An arginine on one of the target's strands sits at the center of this site, where the starting nanobody meets it with aspartates from CDR1 and CDR3. Around it lie aromatic side chains, and to one side runs a loop rich in glutamate. The target is a GFA family protein from Pseudomonadota.

Target sequence: MLTGSCHCGRLNWRFDGAPHEATICNCSVCRRYGVIWIYGYEADGVSVTGDSRIYKTDRARLEFHFCPDCGCITAWRMAEATADGRRRMAVNLRLTEDQDVIRTIPLGRYDGLHETGEMKRDGRMVADLMP

Starting nanobody: EVQLVESGGGLVQPGGSLRLSCAASGSSFSWADLAWYRQAPGKGRELVAGIDFQGKPYYADSVKGRFTISRDNAKNTLYLQMNSLRPEDTAVYYCAFDPIFPADSDDYLYWGQGTLVTVSS

The two are predicted to dock like this:
Amino acid sequence: MLTGSCHCGRLNWRFDGAPHEATICNCSVCRRYGVIWIYGYEADGVSVTGDSRIYKTDRARLEFHFCPDCGCITAWRMAEATADGRRRMAVNLRLTEDQDVIRTIPLGRYDGLHETGEMKRDGRMVADLMP
Amino acid sequence: EVQLVESGGGLVQPGGSLRLSCAASGSSFSWADLAWYRQAPGKGRELVAGIDFQGKPYYADSVKGRFTISRDNAKNTLYLQMNSLRPEDTAVYYCAFDPIFPADSDDYLYWGQGTLVTVSS
């Protein structure tokens, strides 16, 4: 199980088990935040606590949750449930205190900019994005 | 461009089996929720089975115990094994792909062209 928090401690997330992979996305929102995502379903392996502020464009399916005090981007959550009634959710892996544990997680690359989805892996791990 | 191509449909007797496949190009299935829907003549499109990106399946009540959904992310392919087929399973079966997209694009469900399954004596 991993946990993470924004810098000031107001928002916290929990991720059950060990993530098999983490994702970086090149879309306009994600590249600006510099986020590493790990995915799950709200209340089914992933949860966020604390009062967040939401950034969402009018037609976007995703709600981006950030700390109103320190500004850390913490999670995204789908605005609507999937067909099975769950909401997809991701949390920002960079926010975990367990920095040693995450270093060997493989990186996936997601093309959100051109909407072509998962890209070929290039062999990098989370450690390659860290000093 | 995401493209989905279903195959494996055909004519089968009641009690028979078929295996449907859906191959994707232009995007990977790894980060997507996948599903099979079907549409019988004169009816609306209905969910048959889905499988989440972690491999957890779910089924419509009408097919539980008879159909099995599975995914092979390395081959970018979704499957539906249909056993103990009944005449009421006759429909065009569609593969559906719901990728995770960031906020600055429209998110939408991609559909294949469909494959016809006919169950009759």

Every structure and binding outcome here comes from prediction, and none has been measured. Residues are numbered sequentially along each chain, not by an antibody scheme. Mutations are always in the binder, and each mutant is built on, and compared with, the best design so far.

If the binder takes on W31L/D106P, its engagement with the target will likely be enhanced. In CDR1, Trp31 lies against target Glu21, Tyr39 and Glu118. The smaller leucine trades Glu21 for target Tyr110, and its backbone hydrogen-bonds to Glu118 and the central arginine, Arg88, suggesting a closer fit. In CDR3, Pro106 gives up a salt bridge to target Arg59. Both mutations carry forward.

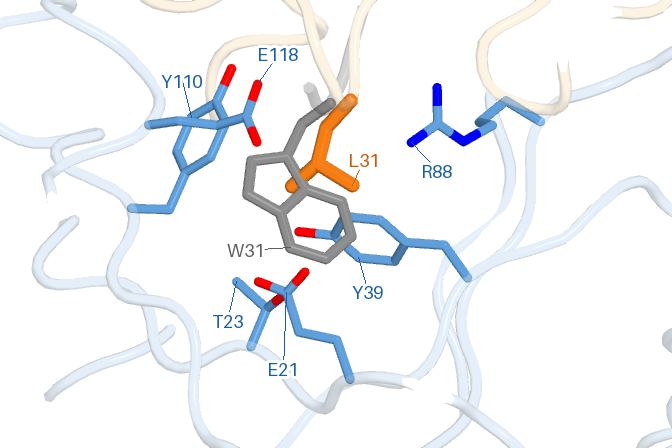
W31L beside target Tyr39, Arg88, Tyr110 and Glu118, with the old side chain gray, the new one orange and target residues blue. In every panel, a dashed line is a polar contact in that particular model; the text counts only contacts that most of the models share.

Relative to the best design so far, S28R/L31F makes the predicted interaction weaker. Arg28 forms salt bridges with target Glu21 and Glu118 but approaches target Arg121. Phe31 leaves the leucine's niche for target His20, the pose shifts, and binder Ser27 and Ser30 lose hydrogen bonds. The new charge pairs apparently cannot repay that disruption.

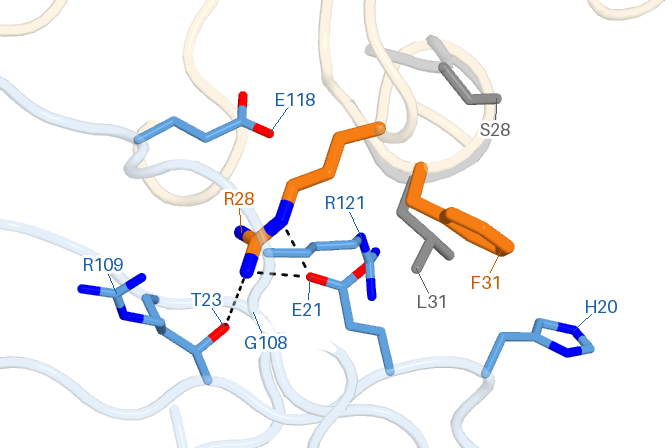
S28R/L31F near target His20, Glu21, Glu118 and Arg121, with the old binder laid onto the new pose.

Should the binder carry D52S/P99A, its predicted affinity falls sharply. Ser52 in CDR2 still touches target Tyr41 but cannot reproduce the aspartate's salt bridge to target Arg86. In CDR3, Ala99 moves a backbone hydrogen bond from target Tyr110 to Arg61. Lost charge pairing and a more flexible loop could both contribute.

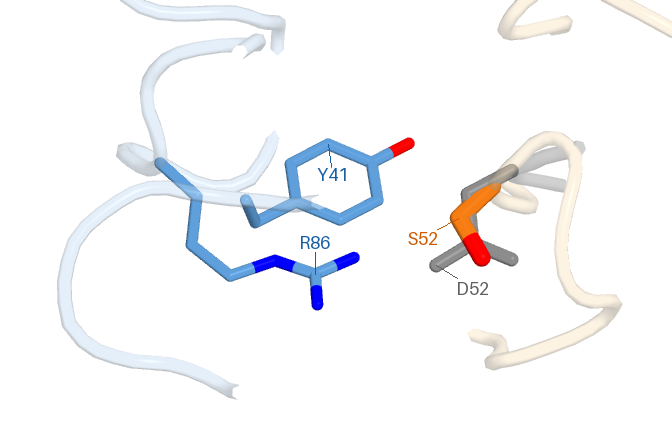
D52S with target Tyr41 and Arg86.

Under S30Y/K56Q, modelled binding is worse. Ser30 hydrogen-bonds to target Glu118 through both side chain and backbone, whereas the bulky tyrosine bonds to target Glu21 instead. Gln56 removes a positive charge near target Arg86 but finds no lasting partner. Any relief from repulsion seems too small to offset the loosened CDR1.

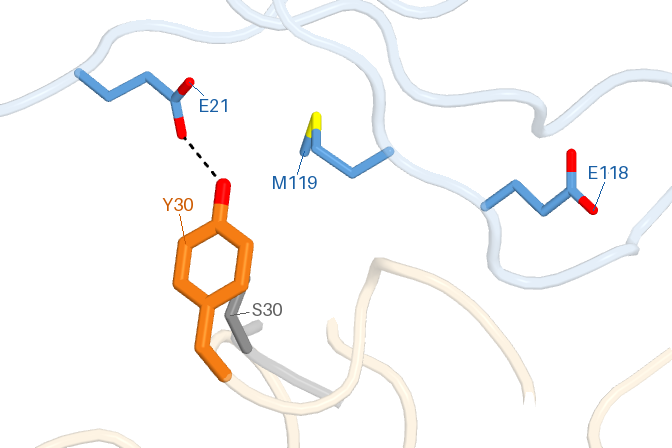
S30Y near target Glu21 and Glu118.

The sequence containing F53V/Y108S is predicted to bind far more loosely. Phe53 in CDR2 spreads across target Tyr39, Gly40, Tyr41 and Arg88, while Tyr108 in CDR3 only grazes target Arg61. The mutant has no reliable pose, so its contacts cannot be read. Losing the broad phenylalanine ring is the likelier cause, though the mutations are not tested apart.

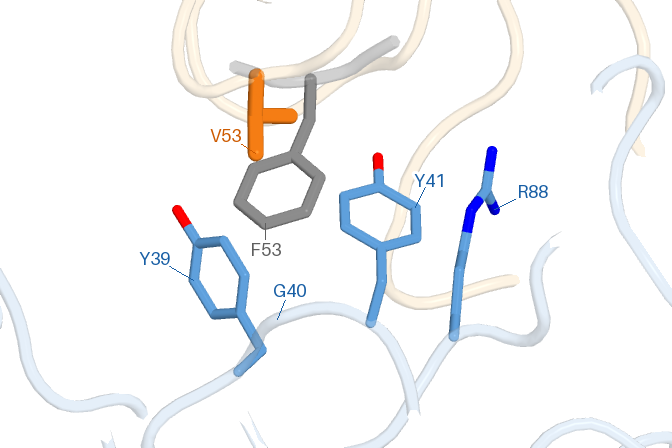
F53V with target Tyr39, Gly40, Tyr41 and Arg88.

For predicted binding, F101P/S105H is beneficial. Phe101 rests on target Tyr110 and Glu115, but proline settles against target Arg61, Leu62 and Met78, a largely nonpolar surface suited to its compact ring. Binder Ile100 picks up target Tyr110, and His105 keeps the serine's hydrogen bond to target Glu115. CDR3 seems better seated, and both mutations are retained.

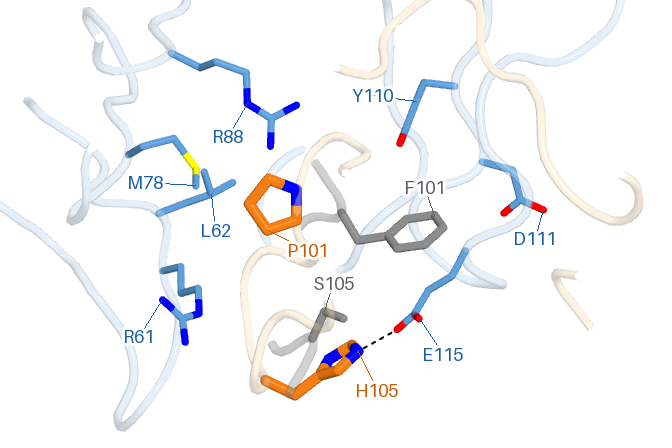
F101P/S105H among target Arg61, Leu62, Met78, Tyr110 and Glu115.

With L31H/D104R, engagement will likely be greatly impaired. His31 hydrogen-bonds to target Glu21 and Glu118 but loses the leucine's contact with target Tyr110. In CDR3, Arg104 replaces a lightly engaged aspartate, pairing with target Glu115 and bonding to the backbone of target Leu113. However, the pose shifts, and binder Phe53 and Ile100 lose backbone hydrogen bonds. Attractive new contacts may come at the cost of the overall fit.

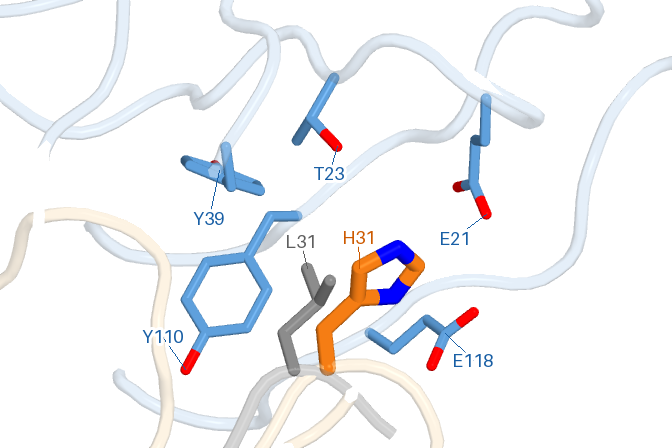
L31H near target Glu21, Tyr39, Tyr110 and Glu118.

P102S/L109E makes the computed interaction stronger. Pro102 leans on target Glu115, whereas serine nestles against target Cys27 and Gly112 and hydrogen-bonds to the glycine's backbone. A small polar side chain plausibly suits this spot. Position 109, also in CDR3, has no persistent contact before or after, so its share is unclear. This pair joins the best design so far.

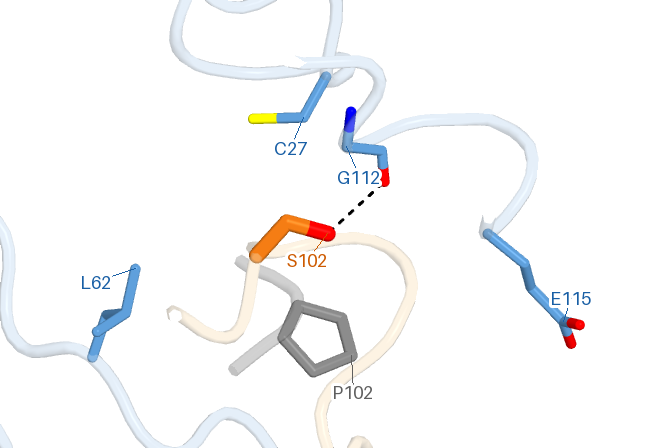
P102S beside target Cys27, Gly112 and Glu115.

Should the binder carry L31E/S102A, its affinity is expected to fall. Glu31 keeps the backbone hydrogen bonds but loses target Tyr110 and brings a negative charge close to target Glu21 and Glu118. Ala102, lacking a hydroxyl, loses the bond to target Gly112 and the contact with Cys27. Either change could account for the decline.

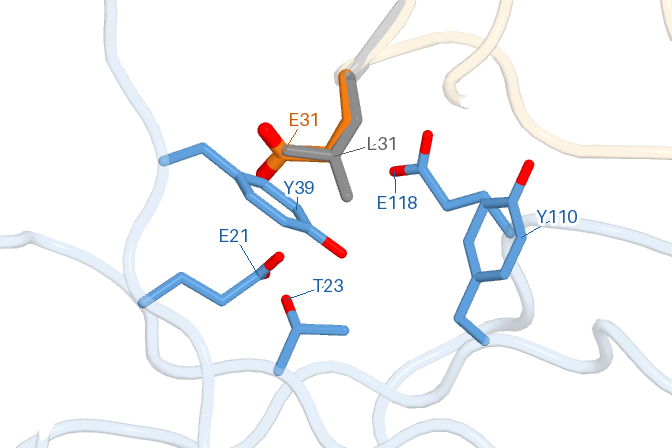
L31E among target Glu21, Tyr39, Tyr110 and Glu118.

Under A32I/P99R, predicted binding is worse. Ala32 in CDR1 brushes target Arg88 and Glu118, and isoleucine holds neither. Arg99 bonds to the backbone of target Glu115 and binder Tyr108 gains contacts, while binder Lys56 loses its salt bridge to target Asp44. These mixed changes do not clearly explain the result, though proline may help shape CDR3.

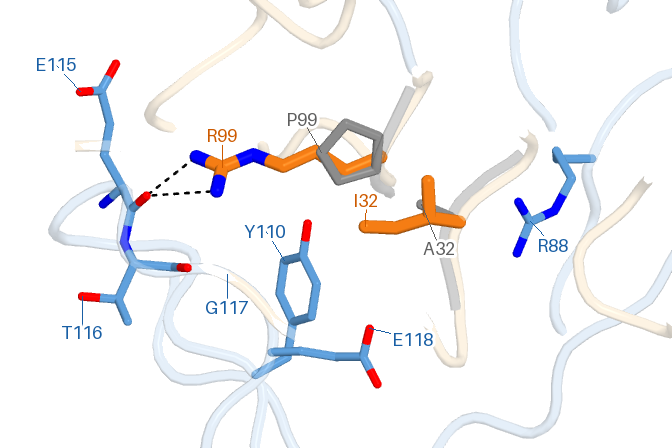
A32I/P99R near target Arg88, Tyr110, Glu115 and Glu118.

The sequence containing S28N/F29N binds about as tightly in the prediction. Asn28 still touches target Glu118 but drops the serine's hydrogen bond, while Asn29 adds a backbone bond to that glutamate, which the phenylalanine only skims. The exchange appears even, and the best design so far stays in place.

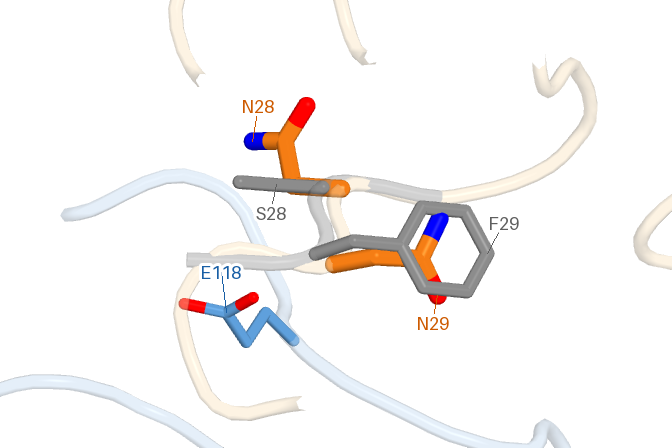
S28N/F29N with target Glu118.

For modelled binding, S102N/Y110V is harmful. Asn102 stays on target Gly112 but loses the hydrogen bond and the contact with target Cys27, so polarity alone seems insufficient here. The binder's own Tyr110, in CDR3, lightly touches target Glu115, and valine lets go. Despite new bonds elsewhere, the backbones of binder Ser30 and Leu31 also release target Glu118.

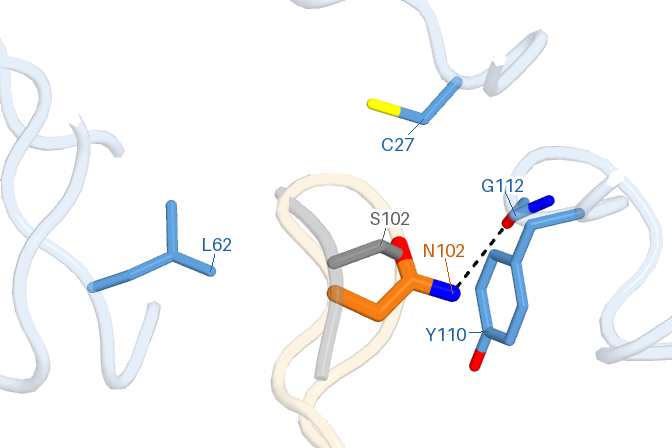
S102N near target Cys27 and Gly112.

If the binder takes on Y58K/I100V, engagement will likely be impaired. Lys58 in CDR2 keeps the tyrosine's contact with target Asp84 but loses Ala83. Val100 retains target Tyr39, Trp76 and the backbone bond to target Tyr110, yet no longer presses against Arg88 or Tyr110. Being one carbon shorter, it probably underfills this aromatic pocket.

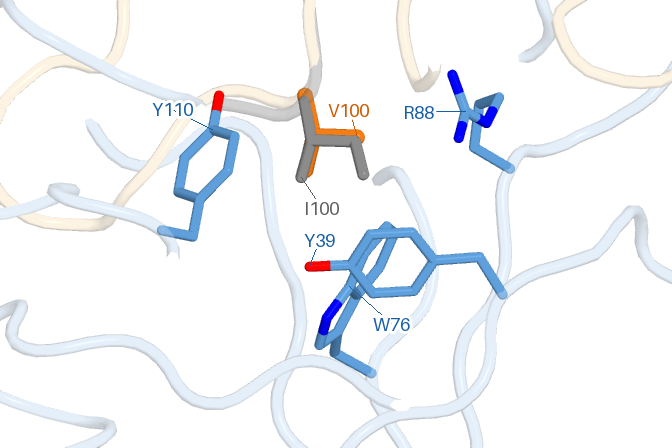
I100V among target Tyr39, Trp76, Arg88 and Tyr110.

D98H/A103I, both in CDR3, makes the predicted interaction neither stronger nor weaker. His98 forfeits the aspartate's salt bridge to target Arg61. Ile103 keeps the alanine's contacts with target Val29 and Phe64 and extends to Cys27 and Thr57, although binder Ser102 loses Cys27. Added hydrophobic contact may balance the lost charge pair, and neither mutation is kept.

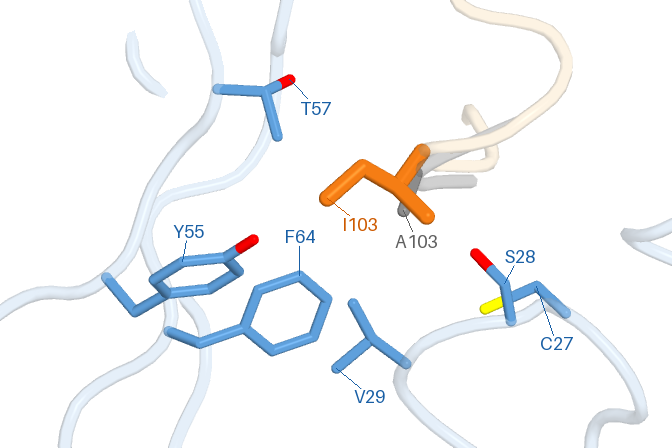
A103I beside target Cys27, Val29, Thr57 and Phe64.

Should the binder carry S30R/H105S, its expected affinity holds steady. Arg30 exchanges the serine's hydrogen bonds for salt bridges to target Glu21 and Glu118, while nearing target Arg121. His105, which by now lies along target Leu113, His114 and Glu115, gives way to a serine that touches Glu115 and bonds to the backbone of target Gly112. The gains and losses may cancel, and the pair is not adopted.

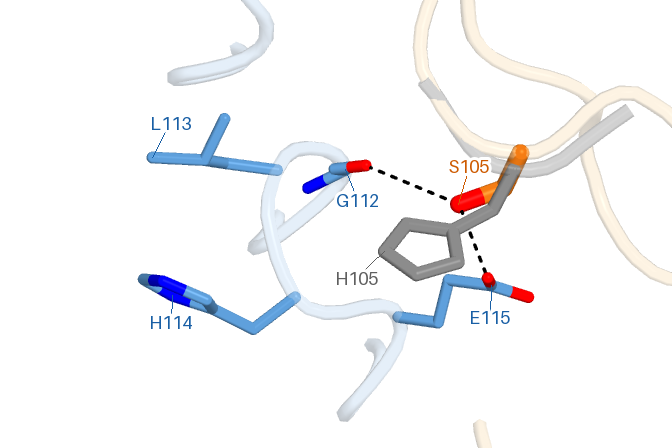
H105S along target Gly112, Leu113, His114 and Glu115.

The best design overall carries W31L/F101P/P102S/S105H/D106P/L109E. It is predicted to bind far better than the starting nanobody, with a confidently modelled interface.

Final nanobody: EVQLVESGGGLVQPGGSLRLSCAASGSSFSLADLAWYRQAPGKGRELVAGIDFQGKPYYADSVKGRFTISRDNAKNTLYLQMNSLRPEDTAVYYCAFDPIPSADHPDYEYWGQGTLVTVSS

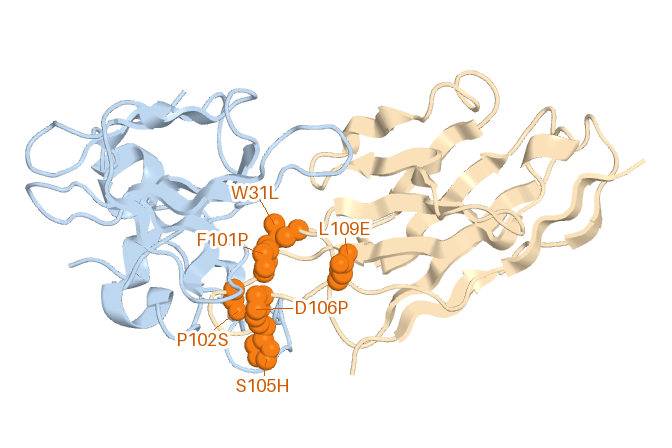
The whole final complex, with the target pale blue, the binder pale orange and side chains that differ from the start as orange spheres.

Because the mutations come in pairs, preferences at single positions remain inferences. The predictions favor a nonpolar core around target Tyr39, Arg88 and Tyr110, supplied by leucine at binder position 31, phenylalanine at 53 and isoleucine at 100. They favor acidic partners for the target's arginines, with binder Asp33 facing Arg88 and Asp52 facing Arg86. In CDR1, they favor hydrogen bonds to target Glu118, which serines and the backbone supply well, though positions 28 to 30 allow some variation. In CDR3, they favor prolines at 99 and 101 and a serine at 102 that can bond to target Gly112, while 103 and 105 appear more tolerant.

The predictions argue against aromatic or acidic residues at 31, smaller side chains at 53 or 100, and removing the charge at 52. They also give little support to adding arginines simply to reach the target's glutamates, since no mutant that does so improves modelled binding.